Substitutions in a minibinder against a winged helix-turn-helix transcriptional regulator

The target is a winged helix-turn-helix transcriptional regulator from Sphingobacterium alkalisoli.

Target sequence, possibly a single domain of the protein: MALYLTRSKTSTIIKEGDKEGNSFSINQQAILKAITVNPRITLPELSAIVGINESNIQKNVKKLRDVGKISRVGPARGGYWKIID

Starting binder sequence: DEAREMFDEMKRKAKRMIERLDPEFREILRFLLRKAEAILEDNPEEALRAIKTVMKMIEKLLEEEEQ

This is the structural model for those sequences.
Amino acid sequence: MALYLTRSKTSTIIKEGDKEGNSFSINQQAILKAITVNPRITLPELSAIVGINESNIQKNVKKLRDVGKISRVGPARGGYWKIID
Amino acid sequence: DEAREMFDEMKRKAKRMIERLDPEFREILRFLLRKAEAILEDNPEEALRAIKTVMKMIEKLLEEEEQ
């Protein structure tokens, strides 16, 4: 019965990150999902979606990069983000 | 007030548009929409910017599916 989750409360927002075995923050989850939709997304666009300034976006992107969750493919200008599983 | 009403209007439109996406994108865009709404109470201007950006992403995806 552990497979059956009956706690249908509104905290499902965080649940989508659980299954990957890492405790990604909601902001980091939003970054990953935005990259999935638009691999060429810019830092200003991420800042707008996530609702934090660009400096904090850069910190979160760096953390995701450092743990090996995303990588930069191609040059700083004209490249794209790749999600690594 | 007025910011809440603007957000709710955009949210209704976004929800209709999300249903037109391929299933794999629907859950992603619903997540991003919920994230934008969570900002609304504390920072309405940021919430409006967030949902506008989400709307642009949805529109771009729909254009690509049309082609």

All structures and all effects on binding described here are computed predictions, not measurements.

(1) The substitution R49->G leaves predicted binding essentially unchanged. Binder R49, in helix 3, only grazes target A48, and glycine does the same. The long, charged side chain therefore appears to add little to the interface. The starting design remains the running best.

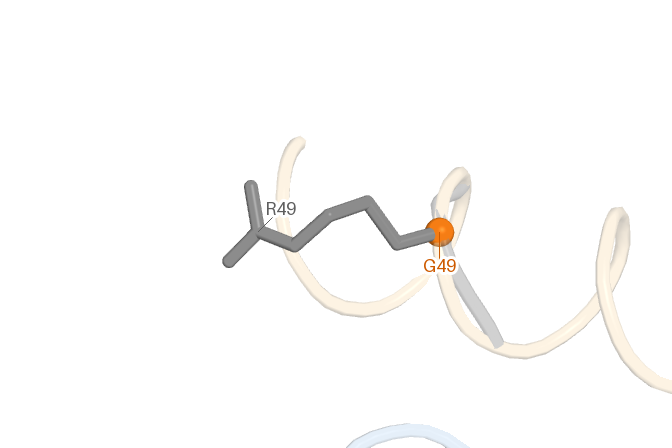
Binder substitution R49->G, with the old side chain in gray and the new residue in orange; target residues, blue in these close-ups, are here too distant to be drawn. Here and below, any dashes link polar atoms that lie close in one sampled model; the discussion ignores those that don't recur across predictions.

(2) With K35->V/E46->Y/R49->D/A50->E, predicted binding is greatly reduced. In the running best, binder K35 in helix 2 lies against target I26, N27 and A30 and hydrogen-bonds to N27 and the V50 backbone. In helix 3, E46 meets target G51 and A50 meets target I49. The candidate cannot be placed reliably on the target, so its contacts are unknown. A valine side chain cannot donate hydrogen bonds, and glutamate may crowd position 50, but neither effect is isolated.

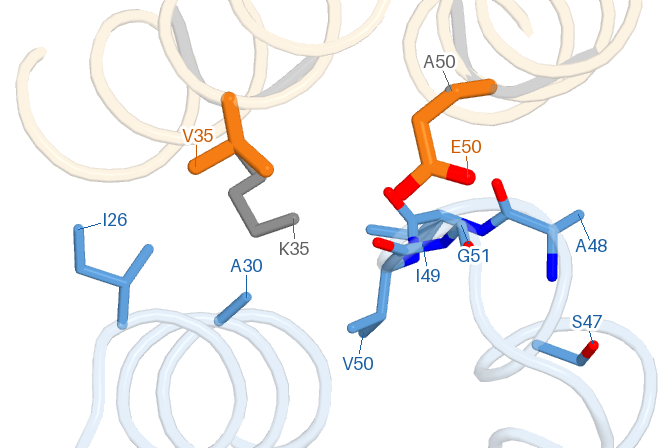
K35->V and A50->E, overlaid on the earlier pose near target I26, A30 and S47 through G51.

(3) The candidate E27->W/L32->E/M57->L/L61->A is far inferior by the score and yields no dependable binding mode. It alters nonpolar contacts on helices 2 and 3: binder L32 with target A30, M57 with target A34, V37 and I49, and L61 with target V37. Placing a charge against this hydrophobic surface while shortening the side chains that cover it is a plausible cause.

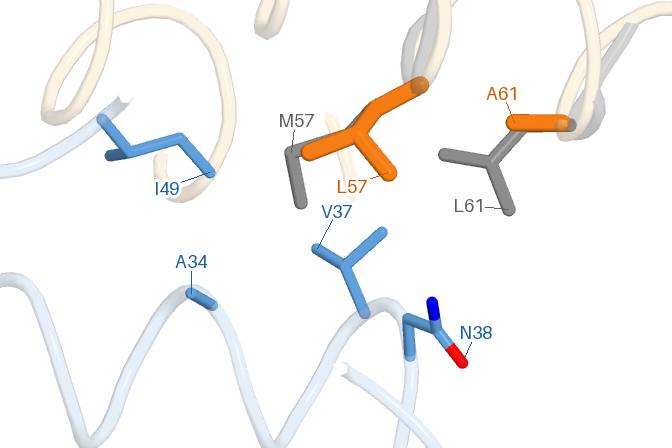
M57->L and L61->A, overlaid on the earlier pose beside target A34, V37, N38 and I49.

(4) Predicted affinity is much lower for E27->V/F31->M/E46->I/M57->I, and the geometry of the complex is uncertain. The binder gives up the F31 ring, which rests on target Q29, A30 and K33, and exchanges the flexible M57 for a shorter, branched residue. Isoleucine may be unable to span target A34, V37 and I49 as methionine does, although any of the substitutions could contribute.

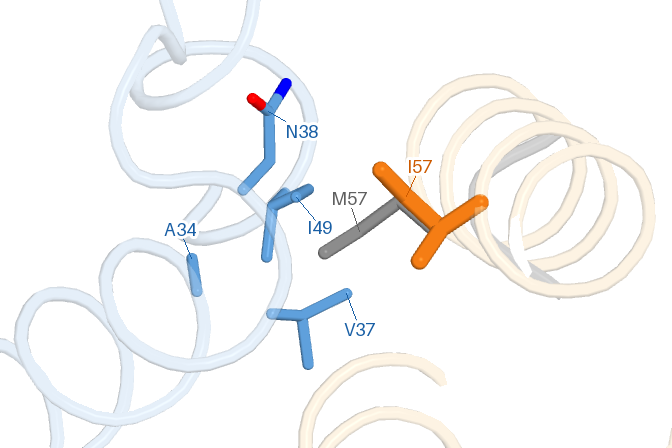
M57->I, superimposed on the earlier pose with target A34, V37, N38 and I49.

(5) On its own, F31->W is computed to be strongly favorable. Tryptophan, in helix 2, lies on the same target residues as phenylalanine: Q29, A30 and K33. Its larger ring probably covers the alanine and the aliphatic parts of the glutamine and lysine more fully. Elsewhere, binder F25 gains contact with target V37, while K35 loses its hydrogen bond to target N27. This candidate becomes the running best.

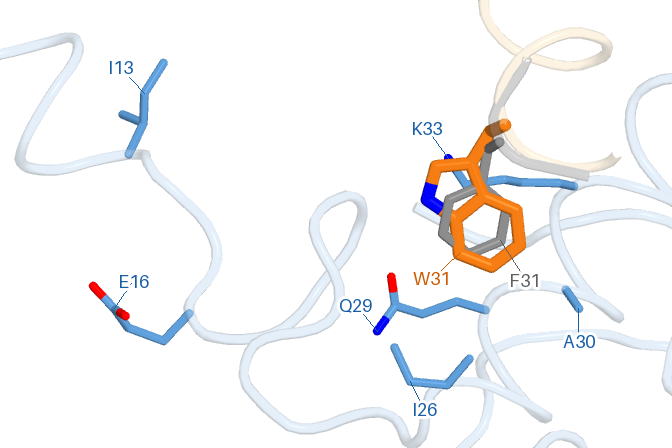
F31->W among target I13, E16, I26, Q29, A30 and K33.

(6) For L29->K/K35->R/A50->G/L61->P, predicted binding is reduced. Binder R35 keeps the hydrogen bond to the target V50 backbone, packs against that residue and bonds to target N27, but no longer lies on target I26 and A30. Position 29 still meets target V37, and position 50 still only brushes target A48 and I49. P61 lacks the leucine's contact with target V37, and binder L32 leaves target A30. Lost nonpolar packing may explain the result, as may the tendency of glycine and proline to weaken helices.

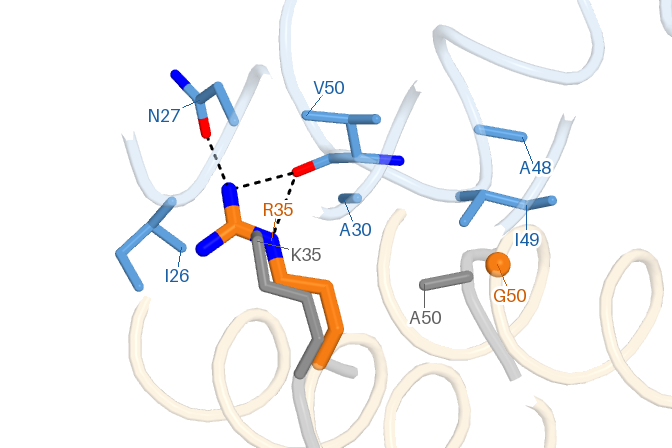
K35->R and A50->G with target I26, N27, A30, A48, I49 and V50.

(7) Predicted binding is improved by A50->S. Alanine at this helix 3 position makes only marginal contact with target A48 and I49, whereas serine hydrogen-bonds to their backbone. Binder W31 also gains contact with target I26. The hydroxyl seems to supply a polar partner for the target backbone while adding very little bulk. S50 joins W31 in the running best.

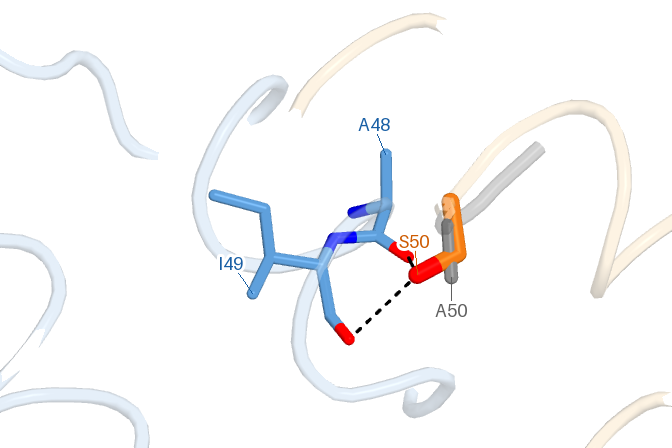
A50->S beside target A48 and I49.

(8) The combination K11->M/L33->M/K35->L/E66->A gives much lower predicted affinity, with no trustworthy placement on the target. Binder K11, L33 and E66 have no consistent target contact in the running best. K35, by contrast, lies along target I26, A30 and V50 and hydrogen-bonds to the V50 backbone. Its replacement is the likeliest cause, though this candidate alone cannot establish that.

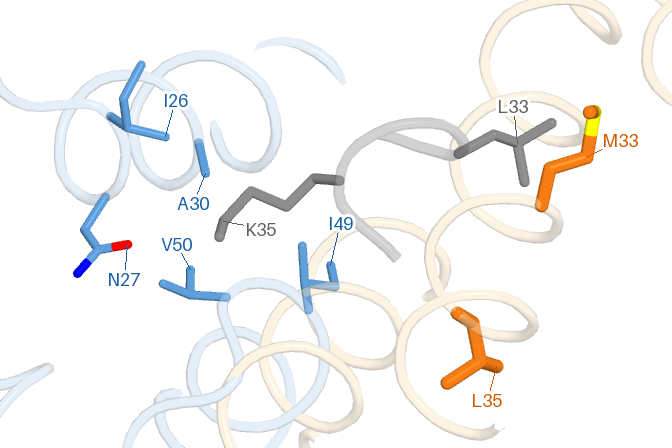
K35->L and L33->M, overlaid on the earlier pose near target I26, N27, A30, I49 and V50.

(9) The single substitution M57->S is computed to be highly unfavorable. Methionine extends from helix 3 onto target A34, V37 and I49, and with serine no reliable complex is obtained. A short polar side chain presumably leaves this hydrophobic patch uncovered, which suggests that M57 is one of the anchors of the interface.

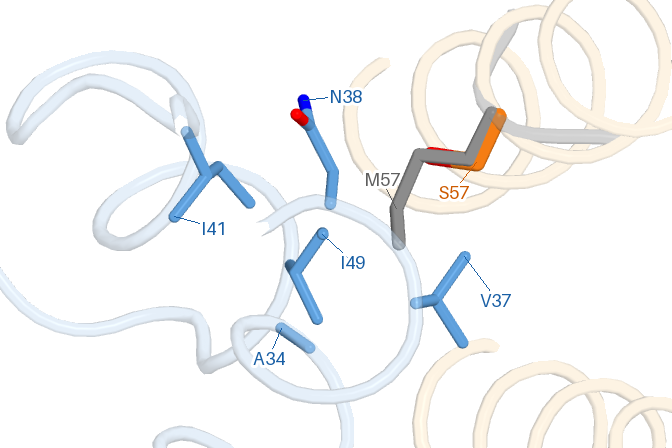
M57->S, superimposed on the earlier pose with target A34, V37, N38, I41 and I49.

(10) When K35->L is made alone, predicted binding is greatly reduced, and the binding mode is again undetermined. This substitution is thus sufficient for a loss like that of candidate 8. Leucine is nonpolar, like the lysine stem that lies on target I26, A30 and V50, but it is shorter and has no amine for the V50 backbone. The site appears to call for reach and a hydrogen-bond donor.

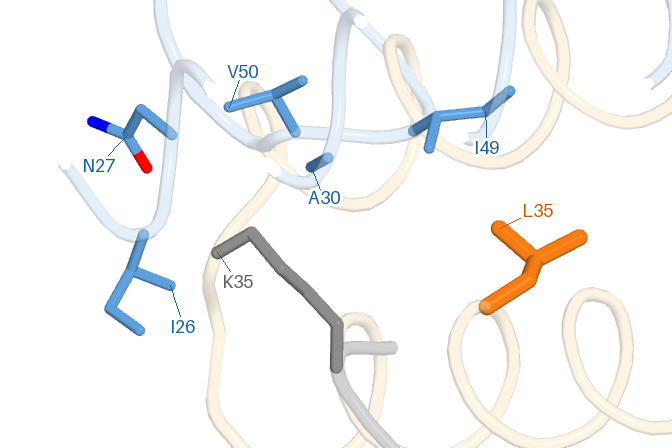
K35->L, overlaid on the earlier pose beside target I26, N27, A30, I49 and V50.

(11) With E27->D, predicted affinity is about the same. Neither acid at this helix 2 position has a persistent contact with the target, so shortening the side chain while keeping its charge has little to disturb. The substitution is not adopted from this candidate.

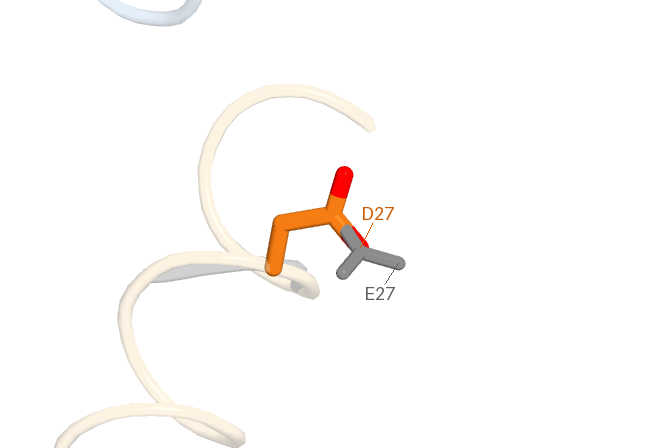
E27->D, with the old binder overlaid on the new pose and no target residue near enough to be drawn.

(12) The candidate I28->S/L29->V/L32->I/K35->Y is inferior by the score. Binder Y35 preserves the lysine's packing and its bond to the target V50 backbone, and adds a hydrogen bond to target N27. V29 stays on target V37, and I32 settles against target K33 and A34. Binder W31 and A38 newly reach target I13 and K9, respectively, and R34 forms a salt bridge with target E16. However, S28 only skims target K33, T36 and V37, where isoleucine packs, while S50 loses its bond to target A48 and M57 leaves target A34. These central losses may outweigh the added contacts.

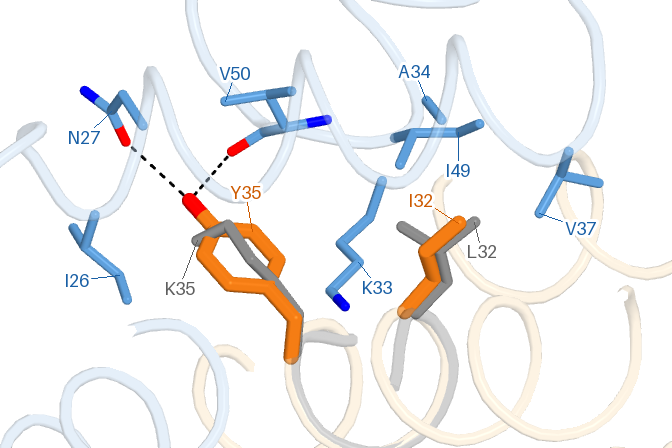
K35->Y and L32->I, with the old binder overlaid on the new pose, near target I26, N27, K33, A34 and V50.

(13) Predicted binding is sharply reduced for F25->E/W31->F/K35->L/L62->A. Binder E25 lacks the phenylalanine's contact with target V37, and the smaller ring at position 31 keeps target A30 and K33 but gives up I26 and Q29. L35 makes no bond to target V50 and only glances off target A30 and I49. Position 62 has no stable target contact with either residue. The outcome agrees with the separate results for positions 31 and 35.

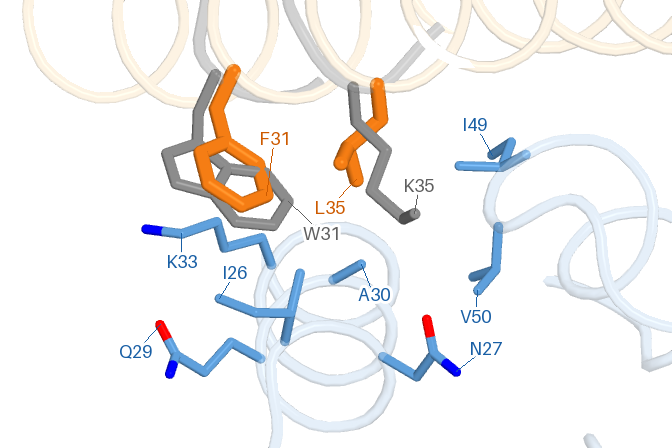
W31->F and K35->L with target I26, N27, Q29, A30, K33, I49 and V50.

(14) The substitution S50->F makes predicted affinity far lower. It removes the hydroxyl that bonds to the backbone of target A48 and I49, and no credible docked arrangement results. Alanine also lacks that hydroxyl yet supports a complex, so the bulk of the ring is probably the larger problem where helix 3 passes close to the target.

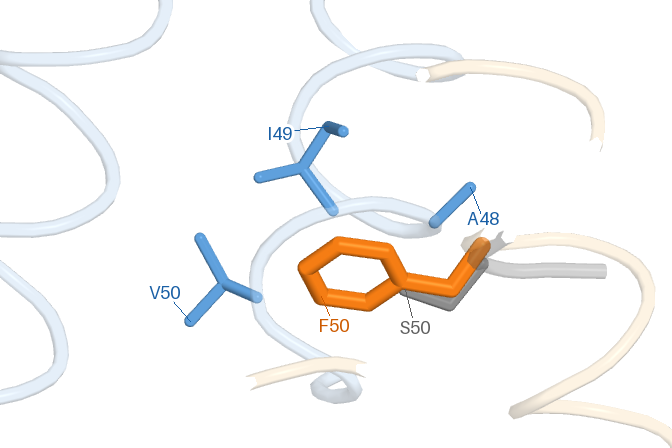
S50->F beside target A48, I49 and V50.

(15) Together, F25->V/T53->L/K60->F/L61->G are computed to be strongly unfavorable. Binder V25 still meets target V37, L53 adds target A48 to the threonine's contacts with E45 and I49, and F60 makes no lasting contact. G61 loses target V37, and W31 loses target I26. Glycine may both uncover the valine and loosen helix 3, but the contacts do not clearly account for so large a decline.

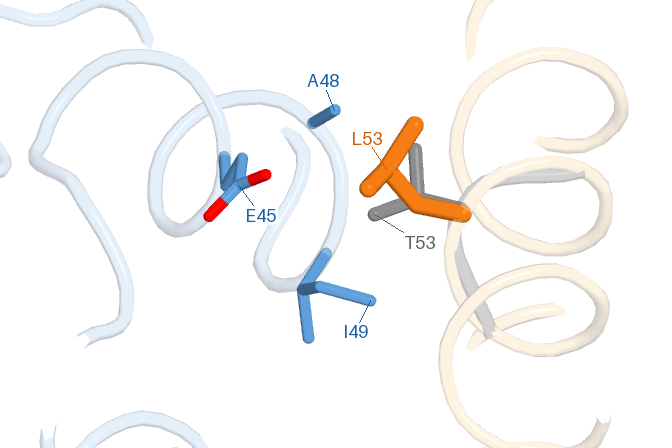
T53->L, with the old binder overlaid on the new pose, near target E45, A48 and I49.

(16) The candidate S50->R is far inferior by the score, and its position on the target cannot be assigned with confidence. Arginine can donate hydrogen bonds, but it is probably too long to offer them to the backbone of target A48 and I49 as serine does. Together with the phenylalanine result, this points to a size limit at binder position 50.

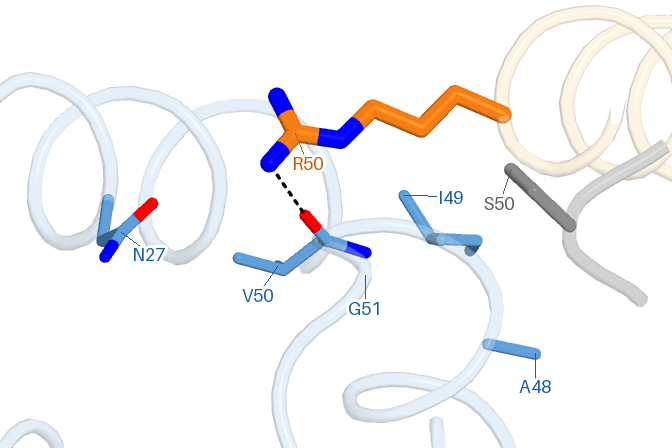
S50->R with target N27 and A48 through G51.

(17) For E27->D/D42->R/V54->T/E63->R, predicted affinity is higher. Binder R42, in helix 2, hydrogen-bonds to the backbone of target G51 in a loop, whereas aspartate has no regular partner on the target. D27 and R63 remain out of contact, and T54, like valine, only grazes target I49. Binder K35 trades its bond to the target V50 backbone for one to N27, and M57 loses target A34. The new arginine bond is the most plausible source of the gain, but it is not tested alone. All four substitutions enter the running best.

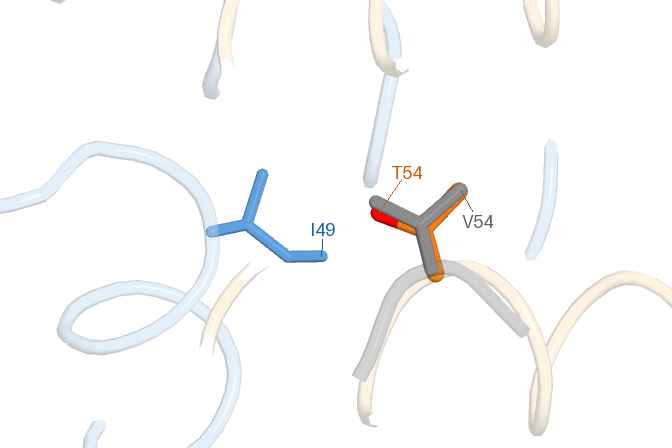
V54->T beside target I49.

(18) Predicted binding is effectively unchanged by F25->I/E46->Q/K60->E/L61->K. Binder I25 keeps target V37, Q46 bonds to the target A48 backbone and rests on G51, and T53 gains target A48. K35 gains packing on target A30 and switches its bond from N27 back to V50. Against this, K61 scarcely reaches target V37, position 60 loses a faint contact with target N38, W31 leaves target I26, and S50 loses its bond to target A48. Gains and losses seem to cancel, and the running best is retained.

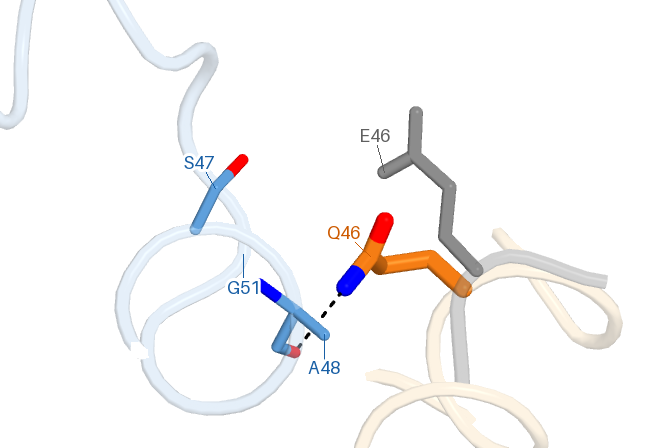
E46->Q with target S47, A48 and G51.

(19) The charge reversal E37->R is about equal to the running best by the score. Neither residue at this helix 2 position engages the target consistently. Binder S50 loses its hydrogen bond to the target A48 backbone with no evident cost, suggesting that this particular bond is dispensable. The substitution is not carried forward.

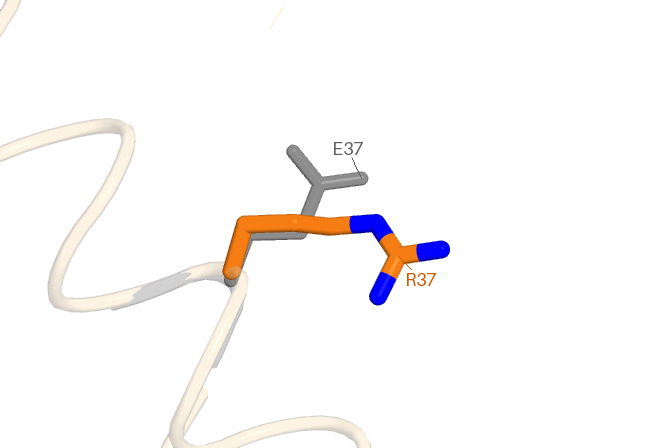
E37->R, with no target residue close enough to be drawn.

The best design overall is candidate 17, which carries E27->D/F31->W/D42->R/A50->S/V54->T/E63->R relative to the start. Its predicted binding is greatly improved over the starting design, and its interface is modelled with confidence.

Final binder sequence: DEAREMFDEMKRKAKRMIERLDPEFRDILRWLLRKAEAILERNPEEALRSIKTTMKMIEKLLREEEQ

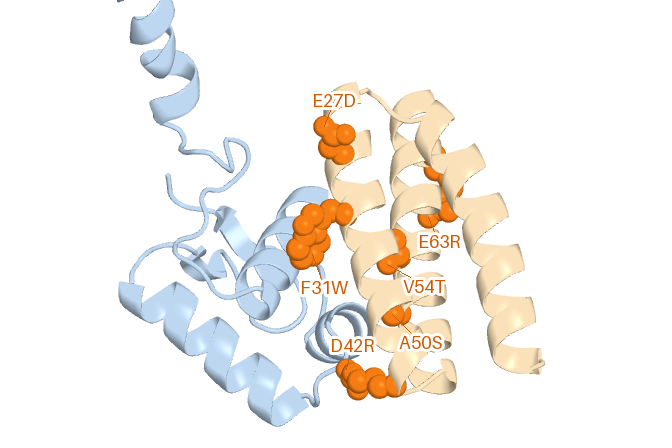
The whole final complex, with the target in pale blue, the binder in pale orange and the side chains that differ from the start as orange spheres.

The predictions favor a binder that covers the target's nonpolar helical surface with helices 2 and 3 and places hydrogen-bond donors beside it. At binder position 31, tryptophan is preferred to phenylalanine over target I26, Q29, A30 and K33. Position 57 favors a long hydrophobic side chain, with methionine lying on target V37, N38 and I49. Binder F25, I28, L29 and L61 surround target V37, and T53 meets target E45 and I49, although these positions are varied only in combinations and their individual weights are uncertain.

The polar contacts are directed at target N27 and the backbone from A48 to G51. Binder position 35 favors a long donor such as lysine; arginine and tyrosine also form hydrogen bonds there, but appear only in combinations with lower predicted affinity. Position 50 favors the small hydroxyl of serine, and arginine at 42 probably helps by reaching target G51. The predictions argue against leucine at 35, bulky residues at 50 and serine at 57, and less directly against serine at 28 and glycine or proline at 61. The single substitutions tried at binder positions 27, 37 and 49, which have little or no target contact, make no appreciable difference to predicted binding.